# Mutations in a minibinder designed against a PadR family regulator

The target was a PadR family transcriptional regulator from Actinomycetes.

Target sequence: MRPDSRPALREPSYFVLAALLGGKLHGYAVIKRVAELSDGRVKLAAGSLYSVLDRLLGEGLVAAAGEEIVNGRARRYYRLTDEGRSVLAEEADRLARAARVVTDRLPRLGLLPGSPGHPSNVRIKPA

Starting minibinder sequence: QSEEEIFREFLRLNRAGRLSREEKRRYFERFKRGFEFLDQFGFDPEEFGSSDAAFEEFVRLFQ

Backbone model:
Amino acid sequence: MRPDSRPALREPSYFVLAALLGGKLHGYAVIKRVAELSDGRVKLAAGSLYSVLDRLLGEGLVAAAGEEIVNGRARRYYRLTDEGRSVLAEEADRLARAARVVTDRLPRLGLLPGSPGHPSNVRIKPA
Amino acid sequence: QSEEEIFREFLRLNRAGRLSREEKRRYFERFKRGFEFLDQFGFDPEEFGSSDAAFEEFVRLFQ
């Protein structure tokens, strides 16, 4: 699949990739970071997390990042791949452009709170 | 019966809807005593404000 034709990331996948921007994380740490970054809108159960990770691993966007021994037991870590960084950056750019379609028009419609000198109070004339 | 076998049985019964809340609590208390999976996953019940809060998160995580 060409990058320009790639389907948009589902919201949980977007936030899992975003969670890994700061470095490798283990499973529950990803869940916590996703909840933080999404302001609580995305709260993954463990099964849902592993379904998302399996998909992202299969797509080459995430990779295993070694293990840490905790109390004699291996703790598995995940990291963002270079391809994962690229896909995430492209999706973030798409979302920013989509948001501008609305936010560029809200000041003209008087829907955004204004600051001193902001044209948010200028009424939009009918076309 | 190994810790792993007990956890797999918990997951199977829970997915099948065959565990009461009280039974889920018994599994949680058993796993809290040093179950390898919690260490591997990184879930630490001591990071919560109460045992009840940790239990509620455990139930949500493994529903």
């Amino acid at each position: 699949m060409r990058p320009d034709s790639r389907p948009a990331l589902r919201e949980p996948s977007y936030f899992v990739l975003a969670a890994l921007l700061g470095g490798k994380l283990h499973g529950y740490a990803v869940i916590k970071r996703v909840a933080e970054l999404s302001d609580g809108r995305v709260k993954l159960a463990a099964g849902s997390l592993y379904s998302v990770l399996d998909r992202l691993l299969g797509e080459g966007l995430v990779a295993a990042a070694g293990e840490e021994i905790v109390n004699g037991r291996a703790r598995r870590y995940y990291r963002l791949t270079d391809e994962g960084r690229s896909v995430l950056a492209e999706e973030a750019d798409r979302l920013a452009r989509a948001a501008r379609v609305v936010t560029d028009r809200l000041p003209r419609l008087g829907l955004l709170p204004g600051s001193p000198g902001h044209p948010s109070n200028v009424r939009i004339k009918p076309a | 019966q190994s810790e792993e076998e007990i956890f797999r049985e918990f997951l199977r019964l829970n997915r099948a809807g065959r565990l009461s809340r009280e039974e889920k609590r018994r599994y949680f208390e058993r796993f809290k005593r040093g179950f390898e999976f919690l260490d591997q996953f990184g879930f630490d019940p001591e990071e919560f404000g109460s045992s009840d809060a940790a239990f509620e998160e455990f139930v949500r995580l493994f529903q």

All structures and changes in binding described here were computed, not measured.

(1) The first variant, E3Q/D39R/L61F/F62Y, was compared with the starting design, the initial reference. Binder Glu3 and Asp39 had formed salt bridges with target Arg73, Leu61 had rested against target Tyr28 and Ile31, and Phe62 against target Ala46. The predicted outcome for engagement of the target was a large loss. No reliable bound arrangement emerged. Replacing acids near an arginine and enlarging packed side chains could each have contributed.

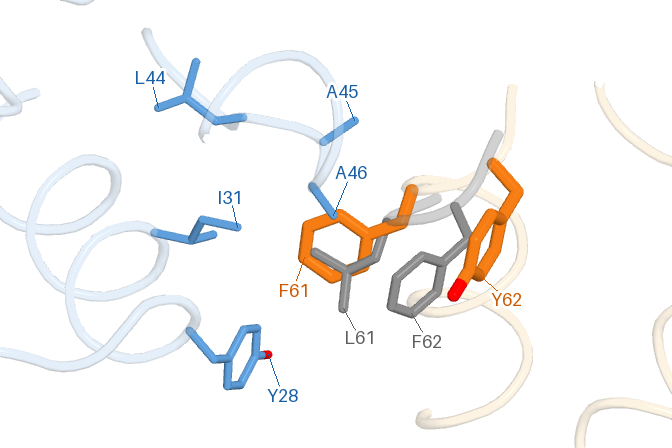
L61F/F62Y overlaid on the reference pose near target Tyr28, Ile31 and Ala46, with old side chains gray, new ones orange and target residues blue. Only one of the repeated predictions is pictured each time, with dashes for its possible hydrogen bonds; the text goes by what most predictions agree on, which may be fewer bonds.

(2) K32R/F41L changed binder Lys32, which had no lasting target contact, and Phe41 in helix 3, which had lain against target Gly27, Tyr28, Ile31, Ala46 and Tyr50. Applied to this binder, the pair was predicted to be beneficial, and it became the reference. Arg32 stayed clear of the target. Leu41 gave up Ile31 and Ala46 but kept the main-chain hydrogen bonds to target His26 and Tyr28 and added one to Gly27. The smaller side chain may have let the backbones approach more closely, although it was not tested alone.

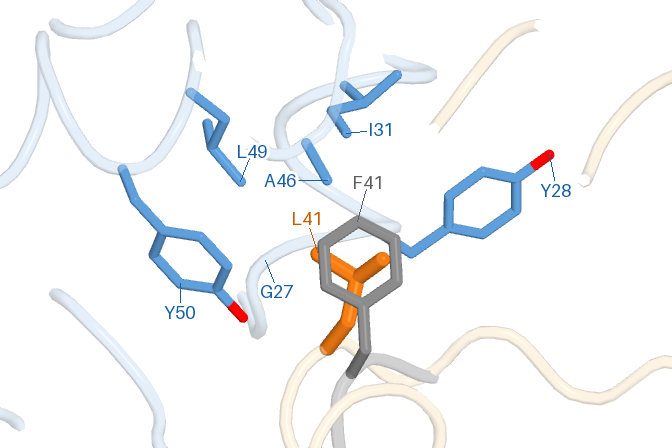
F41L beside target Gly27, Tyr28, Ile31, Ala46 and Tyr50.

(3) In Q40E/R60M, binder Gln40 had only grazed target Ala74, Arg75 and Arg76, while Arg60 in helix 4 had hydrogen-bonded to the backbone of target Lys43 and Leu44. The prediction was a worse binder. Glu40 formed a main-chain hydrogen bond with target Arg76 but lay near the like charge of target Glu67, and Met60 made no stable contact. Methionine cannot donate arginine's side-chain hydrogen bonds, a loss that may have outweighed gains elsewhere, including a salt bridge from binder Glu47 to target Arg75.

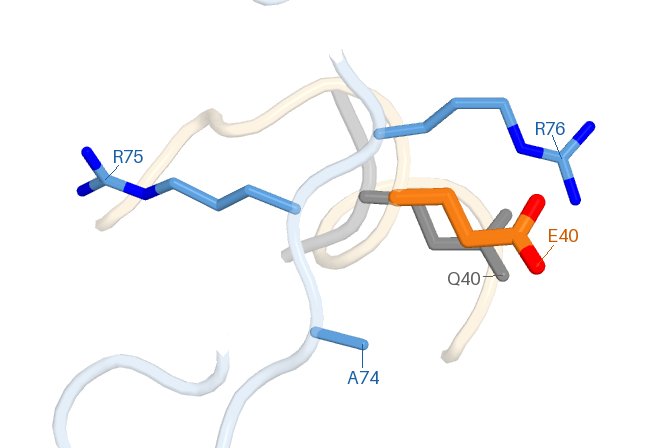
Q40E beside target Ala74, Arg75 and Arg76.

(4) E4D/E36R/F37M/Q40E again replaced binder Gln40, along with Glu4, which was away from the interface, Glu36, which had leaned on target Arg73, and Phe37, which had brushed target Tyr50. The computed outcome for target engagement was an improvement, and all four mutations were carried forward. Asp4 and Arg36 made no lasting contact, and Met37 only brushed Tyr50. Glu40, still near target Glu67, now formed a salt bridge with target Arg76 as well as the main-chain bond. This charge pairing was a plausible source of the gain, but its share could not be separated.

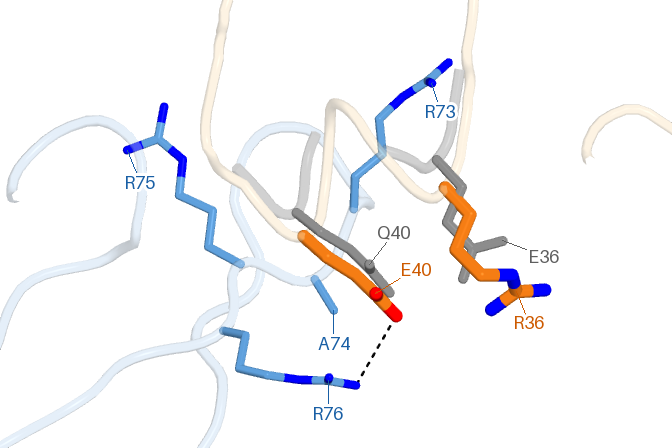
Q40E and E36R beside target Arg73, Ala74, Arg75 and Arg76.

(5) F35N/E46S altered two binder loop residues: Phe35, in marginal contact with target Arg73, and Glu46, which had no persistent partner on the target. The pair was predicted to be beneficial for binding and entered the reference. Neither new residue held a target contact, so the contacts did not explain the gain.

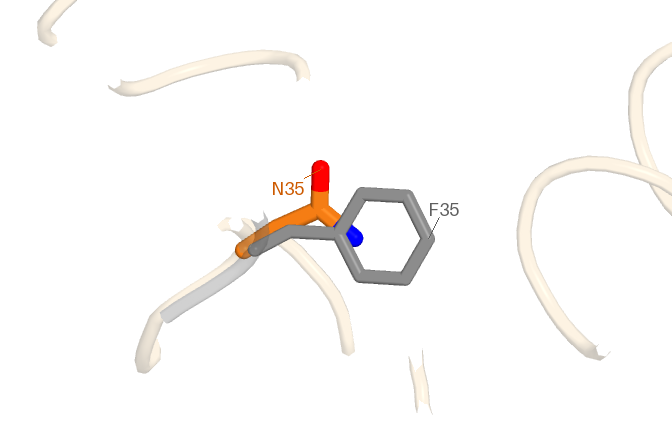
F35N, with no target residue near enough to be drawn.

(6) I6V/E22R changed binder Ile6 in helix 1 and Glu22 in helix 2, neither of which had engaged the target. The calculation gave essentially no change in binding, and the reference was kept. Both replacements also stayed off the interface, which probably explained why even a charge reversal was tolerated.

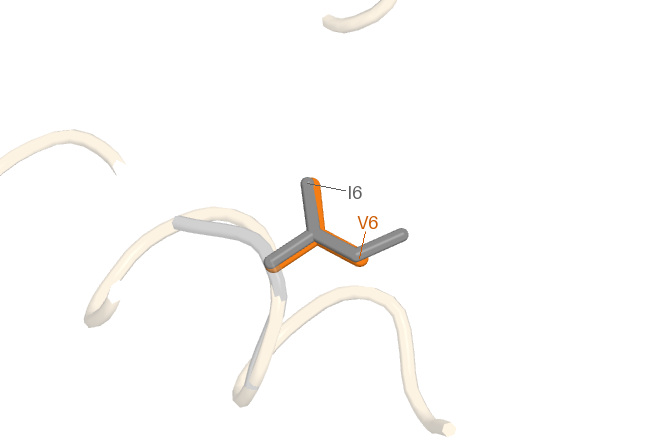
I6V, with no target residue within drawing range.

(7) E22R/V59L paired the same reversal with a mutation at binder Val59, a helix 4 residue without a stable target contact. The predicted outcome for engagement was no appreciable change, and neither mutation was retained. The new side chains did not engage the target. The salt bridge between binder Glu47 and target Arg75 disappeared, suggesting that it contributed little.

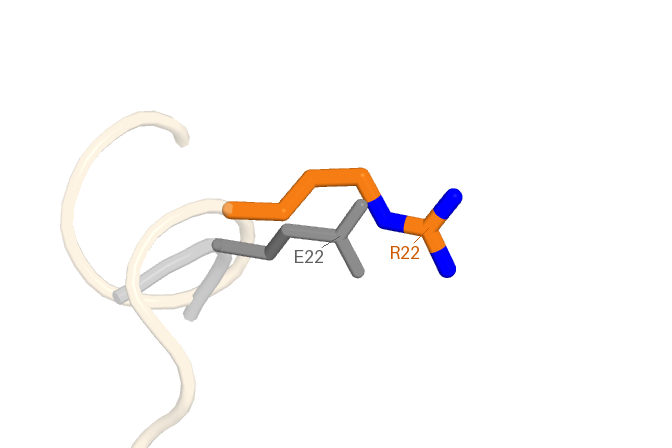
E22R, shown without target residues because none lay close enough.

(8) L61F/F62W replaced binder Leu61, which had packed against target Tyr28 and Ile31 and shared a main-chain hydrogen bond with target Ala46, and Phe62, which had covered Ala46. Applied to the reference, the pair was predicted to be strongly detrimental. The binder could not be placed with confidence. As in the first variant, both side chains had grown, suggesting limited room for the end of helix 4.

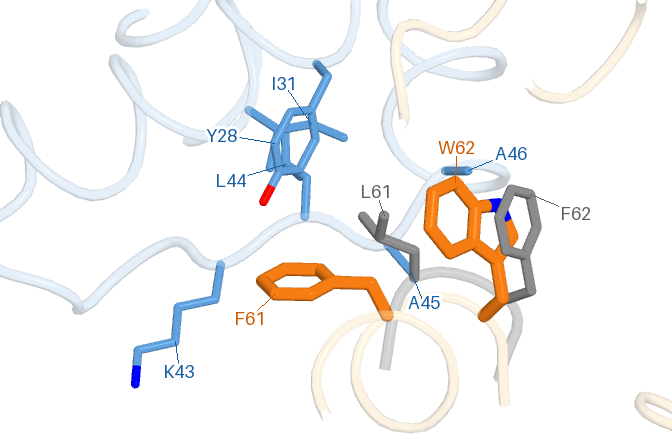
L61F/F62W overlaid on the reference pose near target Tyr28, Ile31, Leu44 and Ala46.

(9) L41F/L61Y put aromatic rings in place of the two binder leucines flanking target Tyr28; Leu41 had also touched target Gly27, and Leu61 target Ile31. The result was a much worse predicted binder. Phe41 regained Ile31 and Ala46, and Tyr61 kept the leucine's contacts. However, binder Phe48 left Tyr28, and binder Arg60 lost its bond to target Leu44. Two rings competing for the same patch may have displaced their neighbors, so extra contact at one position need not mean a better fit.

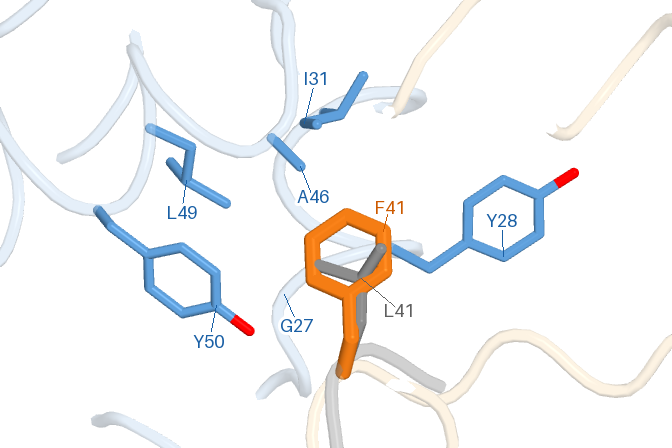
L41F beside target Gly27, Tyr28, Ile31 and Ala46.

(10) In E57D/R60M, binder Glu57 had packed against and hydrogen-bonded to target Tyr28, and Arg60 had bonded to the backbone of target Leu44. The modelled outcome for engagement was a loss. Asp57 preserved both interactions with Tyr28, whereas Met60 merely grazed target Ala45. Binder Leu61 shifted its packing from target Ile31 to Ala46, and binder Phe48 left Tyr28. Losing the arginine, or shortening the acid, may have altered how helix 4 was seated.

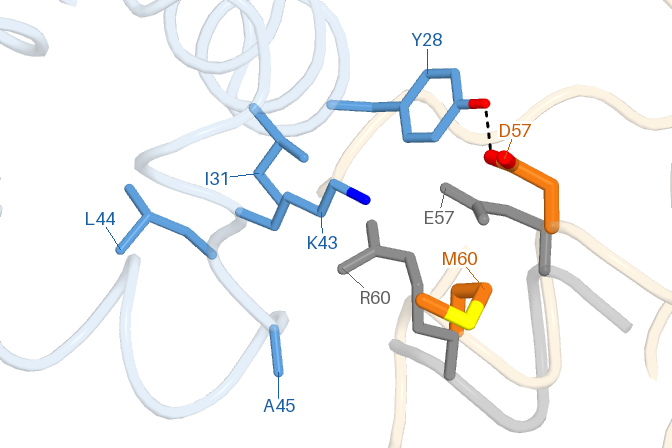
E57D and R60M beside target Tyr28, Ile31, Lys43, Leu44 and Ala45.

(11) E40A/L41D/F43M/E57R changed binder Glu40, the partner of target Arg76, together with Leu41, Phe43 and Glu57, all of which had contacted target Tyr28. The set was predicted to be severely detrimental to binding. No dependable complex was obtained. Burying an aspartate in place of leucine was probably costly, but the removal of both glutamates offered other explanations.

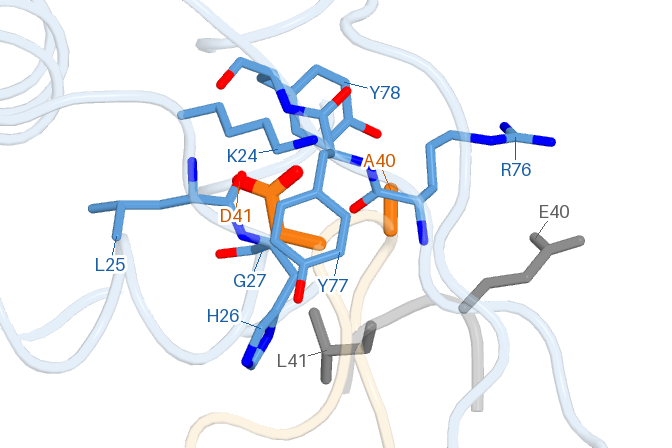
L41D and E40A overlaid on the reference pose near target His26, Gly27 and Arg76.

(12) L41Q/F62I replaced binder Leu41, seated against target Gly27 and Tyr28, and Phe62, which had rested on target Ala46. The prediction was a far worse binder. Its position on the target was uncertain. A polar amide may have suited the leucine's site poorly, and branched isoleucine may have failed to reproduce the flat ring over Ala46.

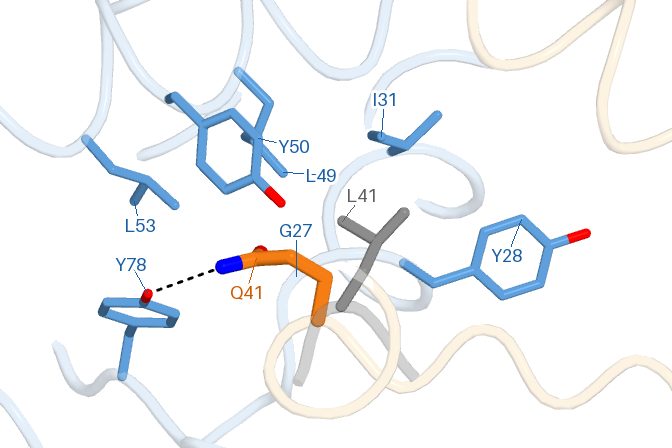
L41Q beside target Gly27, Tyr28, Ile31, Leu49 and Tyr50.

(13) R33G/R60Q changed binder Arg33, at the end of helix 2 and scarcely in contact with target Arg73, and Arg60, the hydrogen-bond donor to target Leu44. The expected outcome for engagement was a loss. The Gly33 backbone bonded to Arg73, and binder Glu57 gained a salt bridge with target Lys32, but Gln60 made no stable contact and binder Phe48 left target Tyr28. Like methionine, glutamine did not hold the target backbone, suggesting a need for arginine's reach and donor groups, although position 60 was never varied alone.

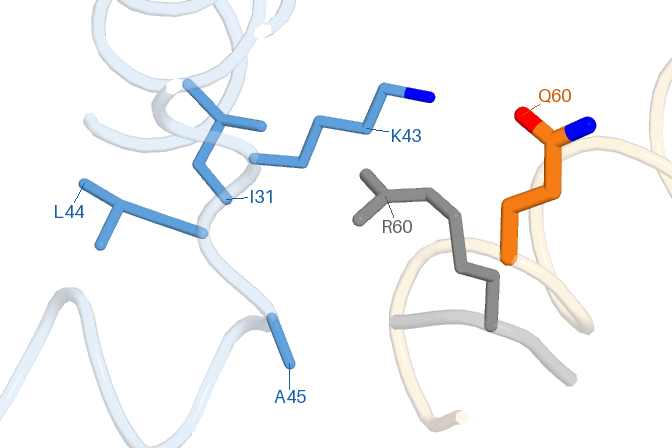
R60Q beside target Ile31, Lys43, Leu44 and Ala45.

(14) In M37Y/E57W, binder Met37 had lightly touched target Tyr50, and Glu57 had hydrogen-bonded to target Tyr28. Applied to this binder, the pair was predicted to be highly detrimental. Tyr37 held no target contact, and Trp57 lay against target Tyr28 and Lys32 without the hydrogen bond. The Glu40 salt bridge to target Arg76 and the Arg60 bond to target Leu44 were also lost, suggesting that the added bulk disturbed the wider interface.

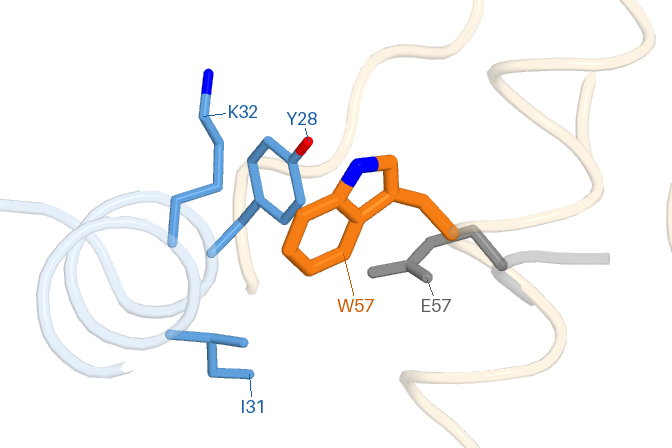
E57W beside target Tyr28, Ile31 and Lys32.

(15) G42D/F43V/E47W/L61V altered the binder loop after helix 3, along with helix 4. Gly42 had skimmed target His26, Tyr28 and Arg75, Phe43 and Leu61 had packed against Tyr28, and Glu47 had paired with Arg75. The calculation gave a much worse binder. No convincing bound structure was found. The valines may have left Tyr28 poorly covered, and replacing glycine may have strained the loop.

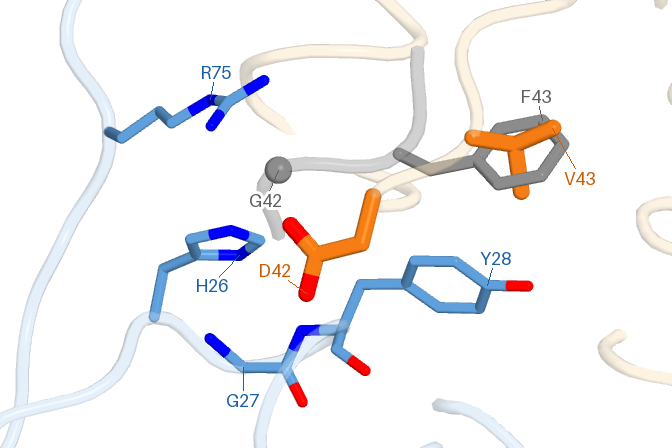
G42D and F43V overlaid on the reference pose near target His26, Gly27, Tyr28 and Arg75.

(16) R33K/D39E/E40G/D44H changed binder Asp39 and Glu40, the salt-bridge partners of target Arg73 and Arg76, and the peripheral Arg33 and Asp44, which had grazed target Arg73 and target Asn71 and Arg75, respectively. The predicted outcome for engagement was a large loss. The binding mode could not be assigned reliably. Removing acids beside this arginine-rich strand, and placing flexible glycine in helix 3, were both plausible causes.

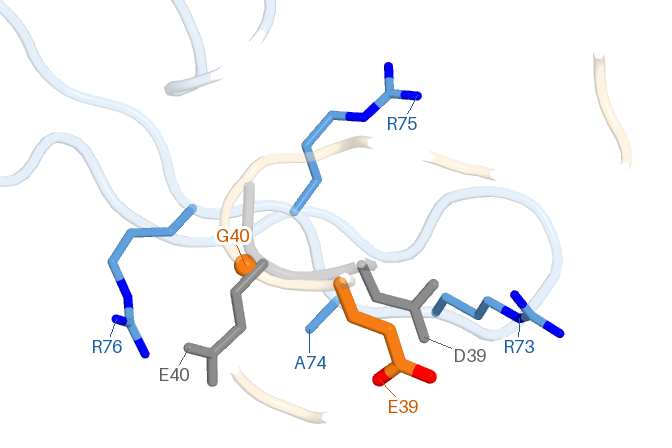
E40G and D39E beside target Arg73, Ala74, Arg75 and Arg76.

The best design overall was the fifth variant, which carried E4D/K32R/F35N/E36R/F37M/Q40E/F41L/E46S. It was predicted to bind far better than the starting design, with a confidently modelled interface.

Final sequence: QSEDEIFREFLRLNRAGRLSREEKRRYFERFRRGNRMLDELGFDPSEFGSSDAAFEEFVRLFQ

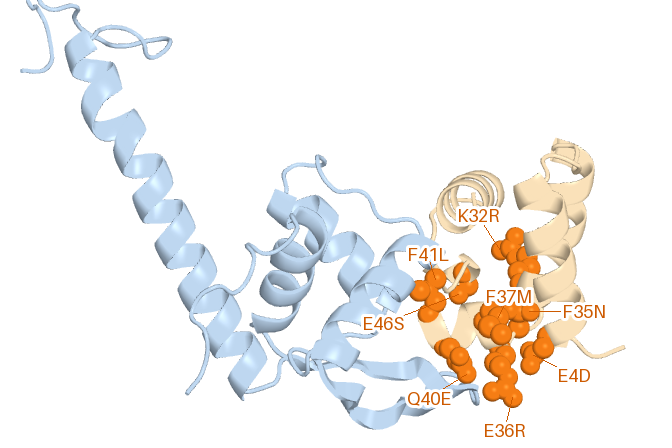
The final complex, with the target pale blue, the binder pale orange and side chains that differ from the start as orange spheres.

Taken together, the predictions favored a binder that enclosed target Tyr28 with Leu41, Phe43, Phe48 and Leu61 and offered it a hydrogen bond from Glu57. Leucine was preferred at 41, where the main chain bonded to target His26, Gly27 and Tyr28. Acids at binder positions 39 and 40 suited target Arg73 and Arg76, whereas the Glu47 bridge to target Arg75 appeared dispensable. Helix 4 was best served by Arg60 reaching the backbone of target Leu44 and by Phe62 over target Ala46. The predictions disfavored polar or charged residues at 41, aromatic residues at 57 and 61, and replacement of Arg60 or Phe62, although each of these inferences rested on variants with several mutations.